Nanobody mutants against a HicA family toxin from Anaerococcus

The starting design is a 112-residue nanobody modelled against the toxin component of a HicA family toxin-antitoxin system from Anaerococcus. It lies across the target's strands, with its framework and CDR3 against one loop and its CDR2 reaching toward a helix. Structures and binding outcomes alike are computational estimates, and none has been measured. Numbering runs sequentially along each chain and follows no antibody scheme.

Target sequence: MTNDTIYGTIIAGGEKYLTKKDKLIKKMKTNPNNISPDEIEKVLEWEGFERRKSNAGSHKVFKRKSDGKVFNLVLARNPVKKYQVEDLLKILDGED

Starting nanobody: EVQLVESGGGLVQAGGSLRLSCVASGITISNHYMAWYRQPPGNERDWVATIARRGTDYADSVKGRFTVSRDNAKNTLYLQMNSLEPEDTATYYCWDLNSQIWGQGTLVTVSS

Here is the predicted structure of the unmutated complex.
């Protein structure tokens, strides 16, 4: 099987294993109202976002160097608002 | 040069309404994450409202009274403020995430 054929269906040894990232992305899709800021930050880190200085004290600001995409978290929100979860998912799918 | 210019502030009686505008130049703000903040006299700048690509959010103190919106054709962000209270008195600022630029502010005074 080629990489193009197998990425969505099998993992080493012919069994499916969900990475920690894949489990968290699945949670974001199935339970978007119950995602913590720490969970979002883990996904951001795994996707190559780096924290930037923010001049708005209520926000954490992140930028991905590979494509220049910017994302933020509102510090006062735990869990994060559903729209922030949806925005991140769209960035990951290449739709934003 | 990127600029954000707020307008629409003024003196209004408690219970009244105002609409603030934030006109952007040097950038196109469509689909940008943008926010309104306010600074009451002698206090820190506090978050008020946010508009993002797929949603809006409000500080608890203004929820149900304030509405943030955007007109992409005019490159303008709005804050509709209803049922104003004296504690809403502040200088109001707009902020853009992508540029991290602040406007210079517009003063709102709410009298009892």
């Amino acid at each position: 099987m080629t990489n193009d054929t197998i990425y969505g269906t099998i993992i080493a040894g012919g069994e499916k294993y969900l990475t920690k990232k894949d489990k968290l992305i699945k949670k974001m899709k199935t339970n978007p109202n119950n995602i913590s800021p720490d969970e979002i930050e883990k996904v951001l880190e795994w996707e190559g976002f780096e924290r930037r200085k923010s001049n708005a004290g209520s926000h954490k600001v992140f930028k991905r160097k590979s494509d220049g995409k910017v994302f933020n978290l509102v510090l006062a929100r735990n869990p994060v608002k559903k729209y922030q979860v949806e925005d991140l998912l769209k960035i990951l799918d290449g739709e934003d | 040069e990127v600029q954000l210019v707020e307008s629409g502030g003024g003196l209004v009686q408690a219970g009244g309404s105002l609409r603030l505008s934030c006109v952007a130049s040097g950038i196109t703000i469509s689909n940008h994450y943008m926010a309104w903040y306010r600074q009451p006299p002698g206090n820190e700048r506090d978050w008020v409202a946010t508009i993002a690509r797929r949603g809006t959010d409000y500080a608890d103190s203004v929820k149900g009274r304030f509405t943030v919106s955007r007109d992409n054709a005019k490159n303008t962000l709005y804050l509709q403020m209803n049922s104003l209270e004296p504690e809403d008195t502040a200088t109001y600022y707009c902020w853009d995430l992508n540029s991290q630029i602040w406007g210079q502010g517009t003063l709102v005074t709410v009298s009892s």

The binder's Tyr33 hydrogen bonds to target His59 and Asn72, and Leu97 rests on target Val61, Val70 and Asn72. Tyr37, Trp47, Trp95, Gln100 and Trp102 gather around the target stretch from Lys53 to His59. In CDR2, Arg53 and Arg54 meet target aspartates, while Asp57 pairs with target Arg77 and Lys81. Each mutant is built on and compared with the reference, the best design so far, which at first is the starting design.

Tyr33 to Thr with Arg53 to Trp gets a predicted call of worse. In CDR1, the short threonine loses the hydrogen bonds to target His59 and Asn72 and only grazes the latter. Tryptophan still lies against target Asp96 but cannot form arginine's salt bridge, and the binder's Arg54 loses its bridge to that aspartate too. Either mutation could be responsible.

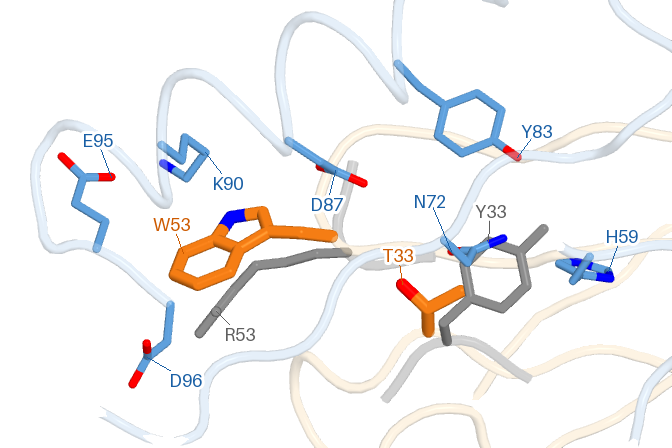
Tyr33 to Thr and Arg53 to Trp near target His59, Asn72 and Asp96, with old side chains gray, new ones orange and target residues blue. Only one of the repeated predictions is pictured each time, with dashes for its possible hydrogen bonds; some don't hold up in repeat predictions, and the text doesn't count them.

Tyr33 to Arg, Gly55 to Leu and Gln100 to Tyr together are predicted to be strongly unfavorable for binding. The mutant has no reliable placement, so its contacts are unknown. It replaces two hydrogen-bonding side chains, including the glutamine that holds target Lys53 and Asn55, and adds bulk where CDR2 skims target Tyr83.

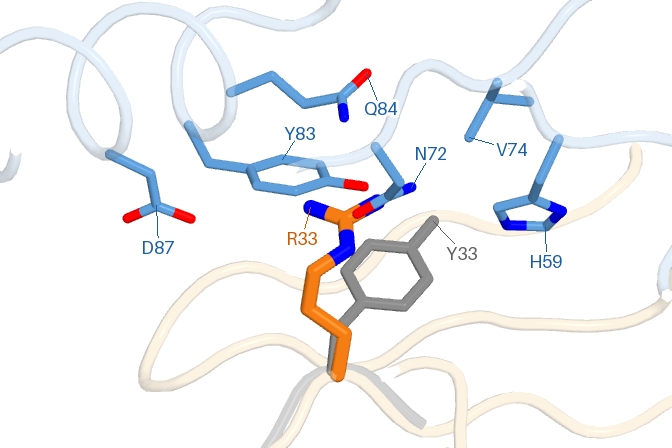
Tyr33 to Arg, overlaid on the reference pose near target His59, Asn72 and Asp87.

Arg53 to Leu with Leu97 to Met probably makes little difference to predicted binding. Leucine gives up the salt bridge to target Asp96 but packs against Asp87, Ile91 and Asp96, and its backbone hydrogen bonds to Asp87. In CDR3, methionine keeps the old contacts and adds target Phe71. The extra packing may offset the lost charge pair. The reference stays.

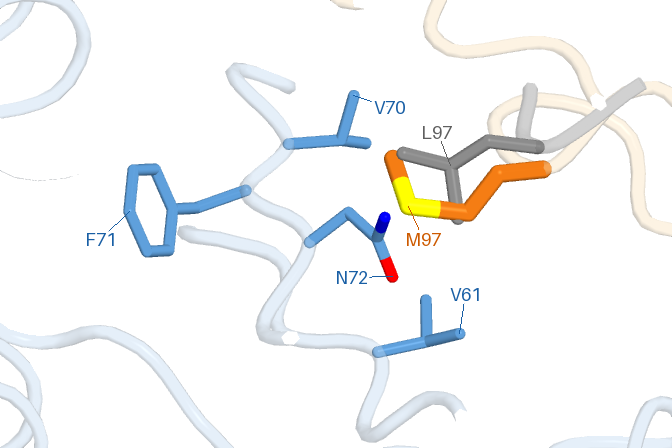
Leu97 to Met beside target Val61, Val70, Phe71 and Asn72.

For Arg54 to Asn with Asp57 to Val, the computed verdict is a greatly impaired binder. No dependable pose emerges. Neither new side chain is charged, so CDR2 can no longer make Arg54's salt bridges to target Asp87 and Asp96, or Asp57's to target Arg77 and Lys81. Removing both sets at once may be too much.

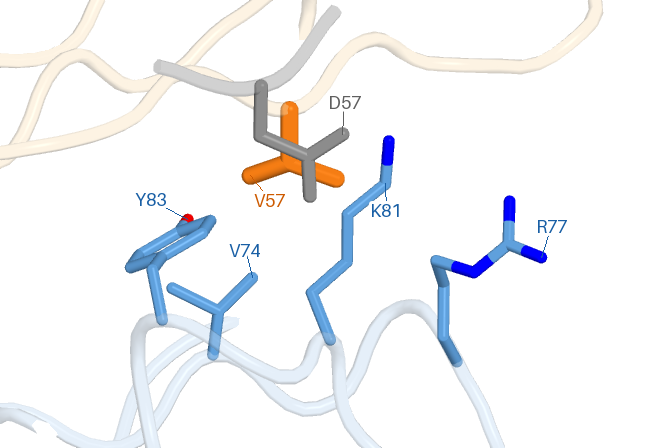
Asp57 to Val near target Arg77, Lys81 and Tyr83.

Where His32 to Asn, Arg53 to Gly and Arg54 to Lys are made, predicted affinity slips. Position 32 has no stable contact either way. Glycine loses touch with target Asp96, and lysine sits against the like-charged target Lys90 without arginine's salt bridges. The binder's Asp57 also lets go of target Lys81, and a new hydrogen bond from Tyr33 to target Asp87 apparently does not compensate.

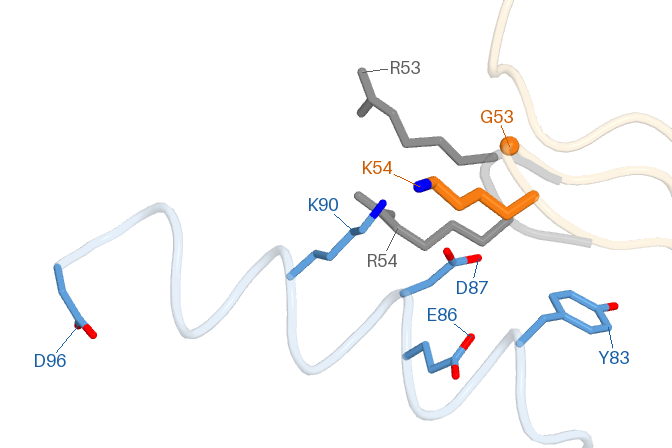
Arg54 to Lys and Arg53 to Gly near target Asp87, Lys90 and Asp96.

For Arg53 to Ala with Asp57 to Thr, modelled binding is sharply down. The binder finds no convincing position. Alanine cannot pair with target Asp96, and threonine, though polar, offers no negative charge to target Arg77 and Lys81. This again suggests that CDR2 needs some of its charge pairs.

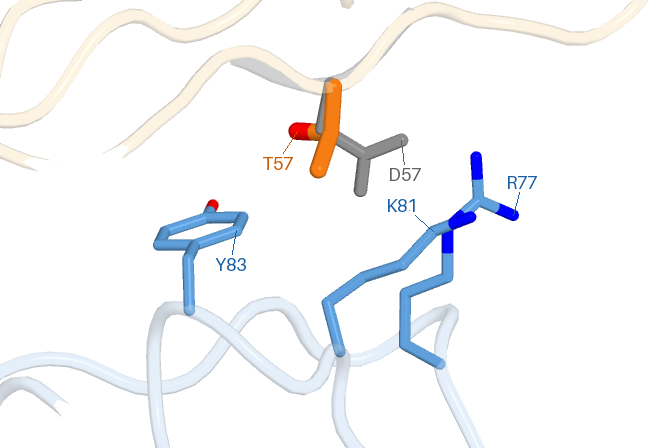
Asp57 to Thr, overlaid on the reference pose near target Arg77, Lys81 and Tyr83.

Thr28 to Asn with Ser99 to Thr gets a predicted call of better. Neither the CDR1 position nor the CDR3 position makes a lasting contact with the target, before or after, so the contacts do not explain the gain. Both mutations are carried forward in the new reference.

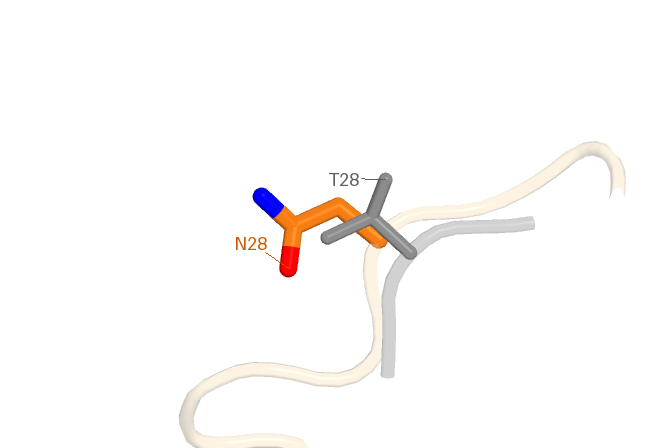
Thr28 to Asn, with no target residue close enough to draw.

Tyr33 to Pro with Thr56 to Phe is about neutral for predicted binding. Proline loses the hydrogen bonds to target His59 and Asn72, and the new CDR2 phenylalanine only brushes target Lys81 and Tyr83. The framework's Tyr37 moves its hydrogen bond from the backbone of target Gly57 to that of Ser58. Tyr33 therefore seems dispensable in at least one setting, though it stays in the reference.

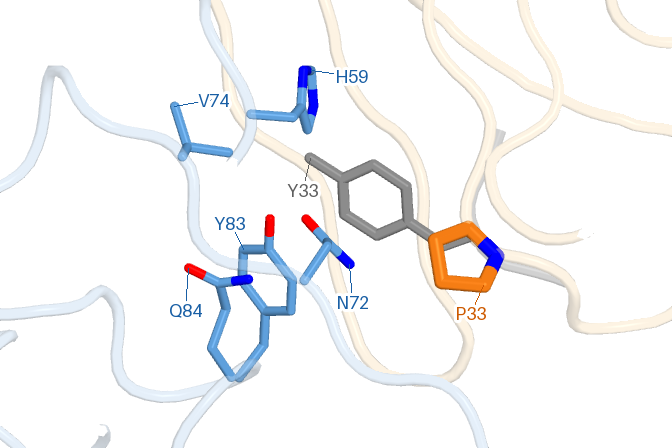
Tyr33 to Pro near target His59, Asn72 and Val74.

Arg54 to Trp with Leu97 to Met probably impairs binding severely, by the prediction. Tryptophan packs on target Asp87 and Lys90 but trades the salt bridge with Asp87 for a hydrogen bond. Methionine loses target Phe71, Asp57 loses its bridge to target Lys81, and Tyr37 loses its bond to target Gly57. Since Met97 appeared in a neutral mutant, suspicion falls on the bulky, uncharged ring at this polar site, although it is not tested alone.

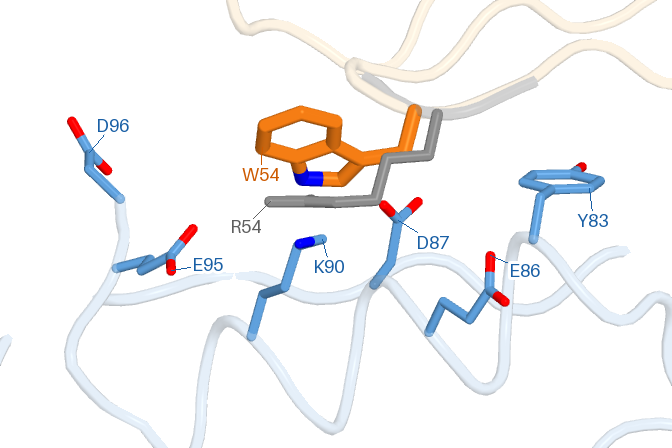
Arg54 to Trp beside target Glu86, Asp87 and Lys90.

For Arg54 to Tyr with Asp57 to Gly, the computed verdict is a much weaker binder. The nanobody docks differently, with tyrosine against target Lys21, Asp22 and Glu47, and glycine just reaching target Tyr17 and Leu18. The salt bridges these positions made to target Asp87, Arg77 and Lys81 are gone, which suggests they help fix the original orientation.

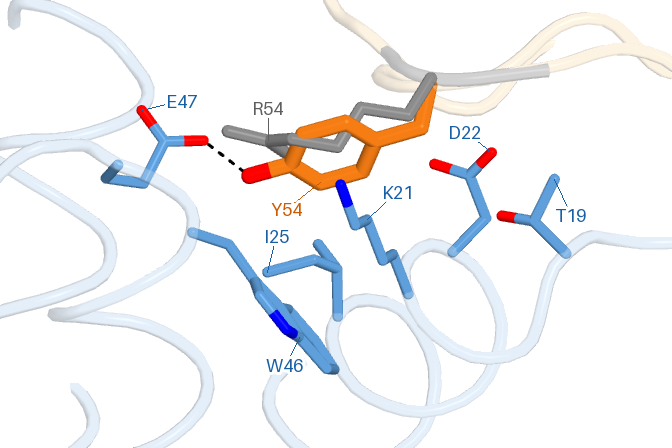
Arg54 to Tyr near target Lys21, Asp22 and Glu47, with the old binder overlaid on the new pose.

Where Arg53 to Glu, Leu97 to Arg and Asn98 to Trp are made, predicted affinity falls steeply. No trustworthy pose is found. In the reference arrangement, glutamate would face the like-charged target Asp96, arginine would bring charge onto target Val61, Val70 and Phe71, and tryptophan would add bulk beside Val70. Any of these could contribute.

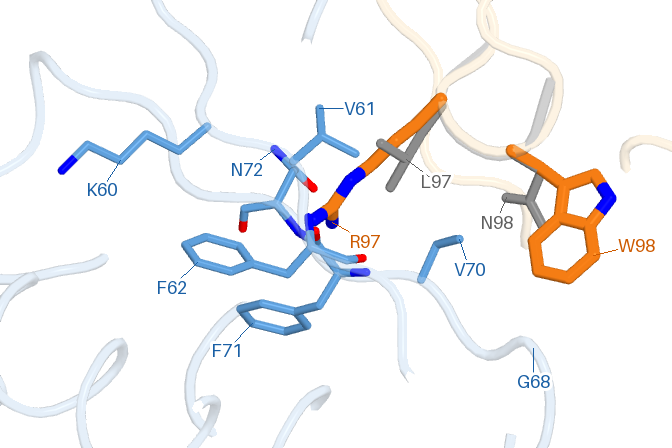
Leu97 to Arg and Asn98 to Trp, overlaid on the reference pose near target Val61, Val70 and Phe71.

For Tyr33 to Val with Gln100 to Phe, modelled binding is far down. The complex is too uncertain to read. Neither new side chain can hydrogen bond, as Tyr33 does to target His59 and Asn72 and Gln100 does to target Lys53 and Asn55. Both mutants with a ring at position 100 fare badly, hinting that this polar loop suits it poorly, but both also replace Tyr33.

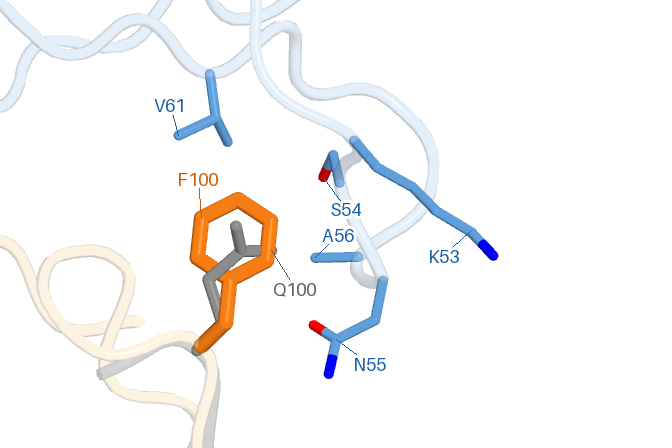
Gln100 to Phe, overlaid on the reference pose near target Lys53, Ser54 and Asn55.

Arg54 to Lys, Leu97 to Ala and Gln100 to Asn together get a predicted call of better. Lysine loses the bridge to target Asp87 and lies near target Lys90. Alanine keeps only target Asn72 of leucine's partners but gains a backbone hydrogen bond to target Arg52. Asparagine rests on target Ser54 in place of glutamine's hydrogen bonds. Meanwhile Tyr33 now packs on target Val70 and Asp87 and hydrogen bonds to the latter, while Asp57 and Trp95 lose their bonds to target Lys81 and Asn55. The shorter CDR3 side chains may let the binder settle differently, but no single mutation can be credited. All three enter the new reference.

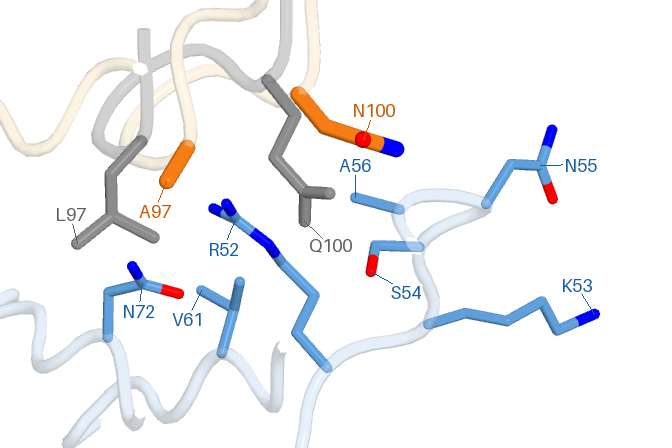
Gln100 to Asn and Leu97 to Ala near target Arg52, Ser54 and Asn72.

Tyr33 to Val, Ala97 to Pro and Thr99 to Asn together are highly unfavorable for predicted binding. The model cannot place this mutant reliably. Valine is probably too short to span target Val70, Phe71, Asn72 and Asp87 as tyrosine does. Proline restricts the backbone at a position that hydrogen bonds to target Arg52, a residue that Thr99 only skims.

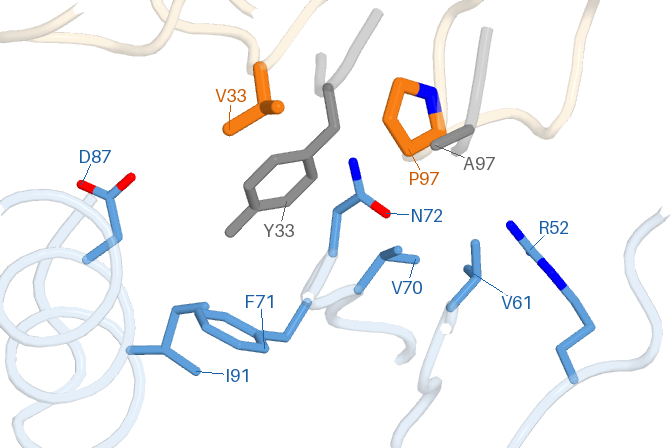
Tyr33 to Val and Ala97 to Pro near target Arg52, Val70, Asn72 and Asp87.

Ala52 to Ile, Gly55 to Ser and Ala97 to Ser probably make no real difference to predicted binding. Ile52 keeps alanine's contact with target Tyr83, and Ser55 now packs there too. Ser97 retains the backbone bond to target Arg52 and adds a hydrogen bond to target Asn72, while Tyr37 loses its hold on target Gly57. Gains and losses appear to balance, and the reference is kept.

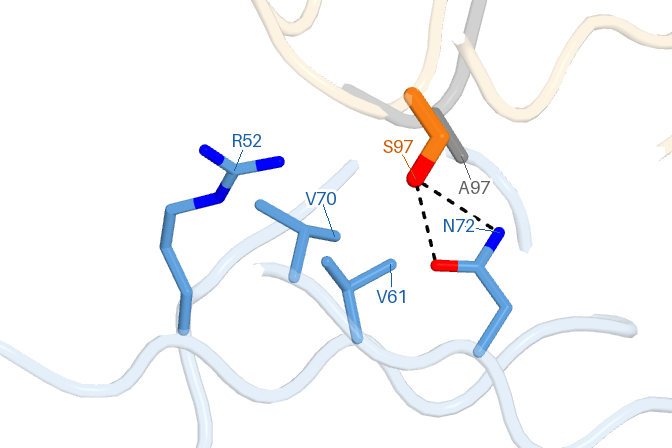
Ala97 to Ser beside target Arg52, Val70 and Asn72.

For His32 to Asp, Ala52 to Gly and Asn100 to Gln, the computed verdict is a heavily impaired binder. Position 32 stays clear of the target, and glycine loses most of the contact with target Tyr83. Glutamine recovers its hydrogen bonds to target Lys53 and Asn55, but Tyr33 leaves target Val70 and Tyr37 shifts from target Gly57 to Ser58. Restoring hydrogen bonds at one position evidently need not help the whole interface.

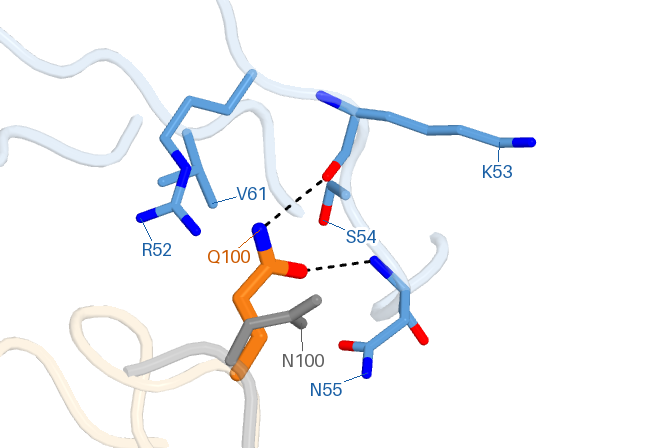
Asn100 to Gln near target Lys53, Ser54 and Asn55.

Where Gly55 to Val and Asn98 to Ser are made, predicted affinity drops markedly. There is no credible pose to inspect. Valine may crowd target Tyr83 or strain CDR2, which would fit the poor result with leucine and the tolerance of serine. Shortening Asn98 may also disturb its packing on target Val70 and its backbone bond to target Arg52.

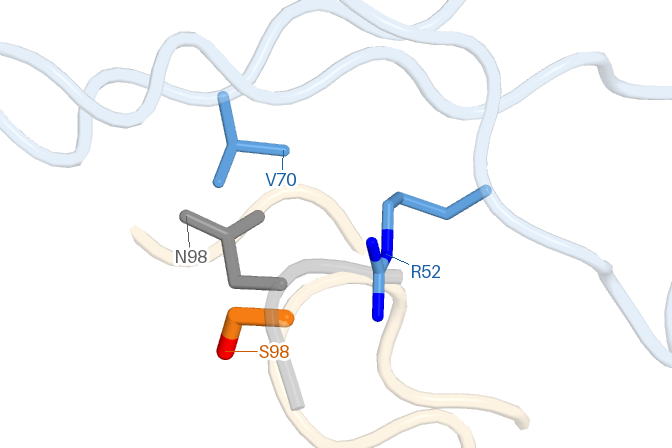
Asn98 to Ser near target Arg52 and Val70.

The best design overall carries Thr28 to Asn, Arg54 to Lys, Leu97 to Ala, Ser99 to Thr and Gln100 to Asn. It is predicted to bind far better than the starting design, though its modelled interface is only moderately confident.

Final nanobody: EVQLVESGGGLVQAGGSLRLSCVASGINISNHYMAWYRQPPGNERDWVATIARKGTDYADSVKGRFTVSRDNAKNTLYLQMNSLEPEDTATYYCWDANTNIWGQGTLVTVSS

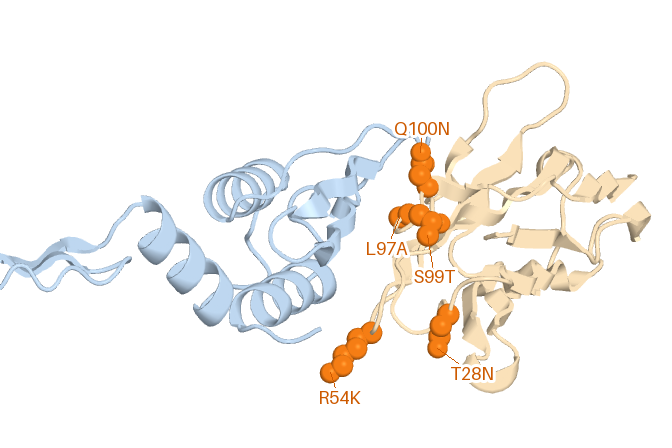
The final complex, with the target pale blue, the binder pale orange and the side chains that differ from the start as orange spheres.

Against this target, the predictions favor an aromatic framework face, with Tyr37, Trp47, Trp95 and Trp102 around the target stretch from Ala56 to His59, although these positions are never varied. Tyr33 links the target's strand at Val70 to Asn72 with its helix at Asp87, and only a proline mutant replaces it without loss. In CDR2, they favor an acid at 57 facing target Arg77, arginine or perhaps leucine at 53 near target Asp87 and Asp96, a long basic residue at 54, and alanine or isoleucine at 52 on target Tyr83. In CDR3, they favor alanine or serine at 97 and asparagine at 98, with the backbone bonded to target Arg52, and asparagine at 100 against target Ser54.

The predictions disfavor removing the charge at binder position 57, rings at 54 or 100, branched hydrophobic residues at 55, and arginine or proline at 97. Each of these comes from mutants with several mutations, so they are tendencies and no single mutation is shown to be the cause.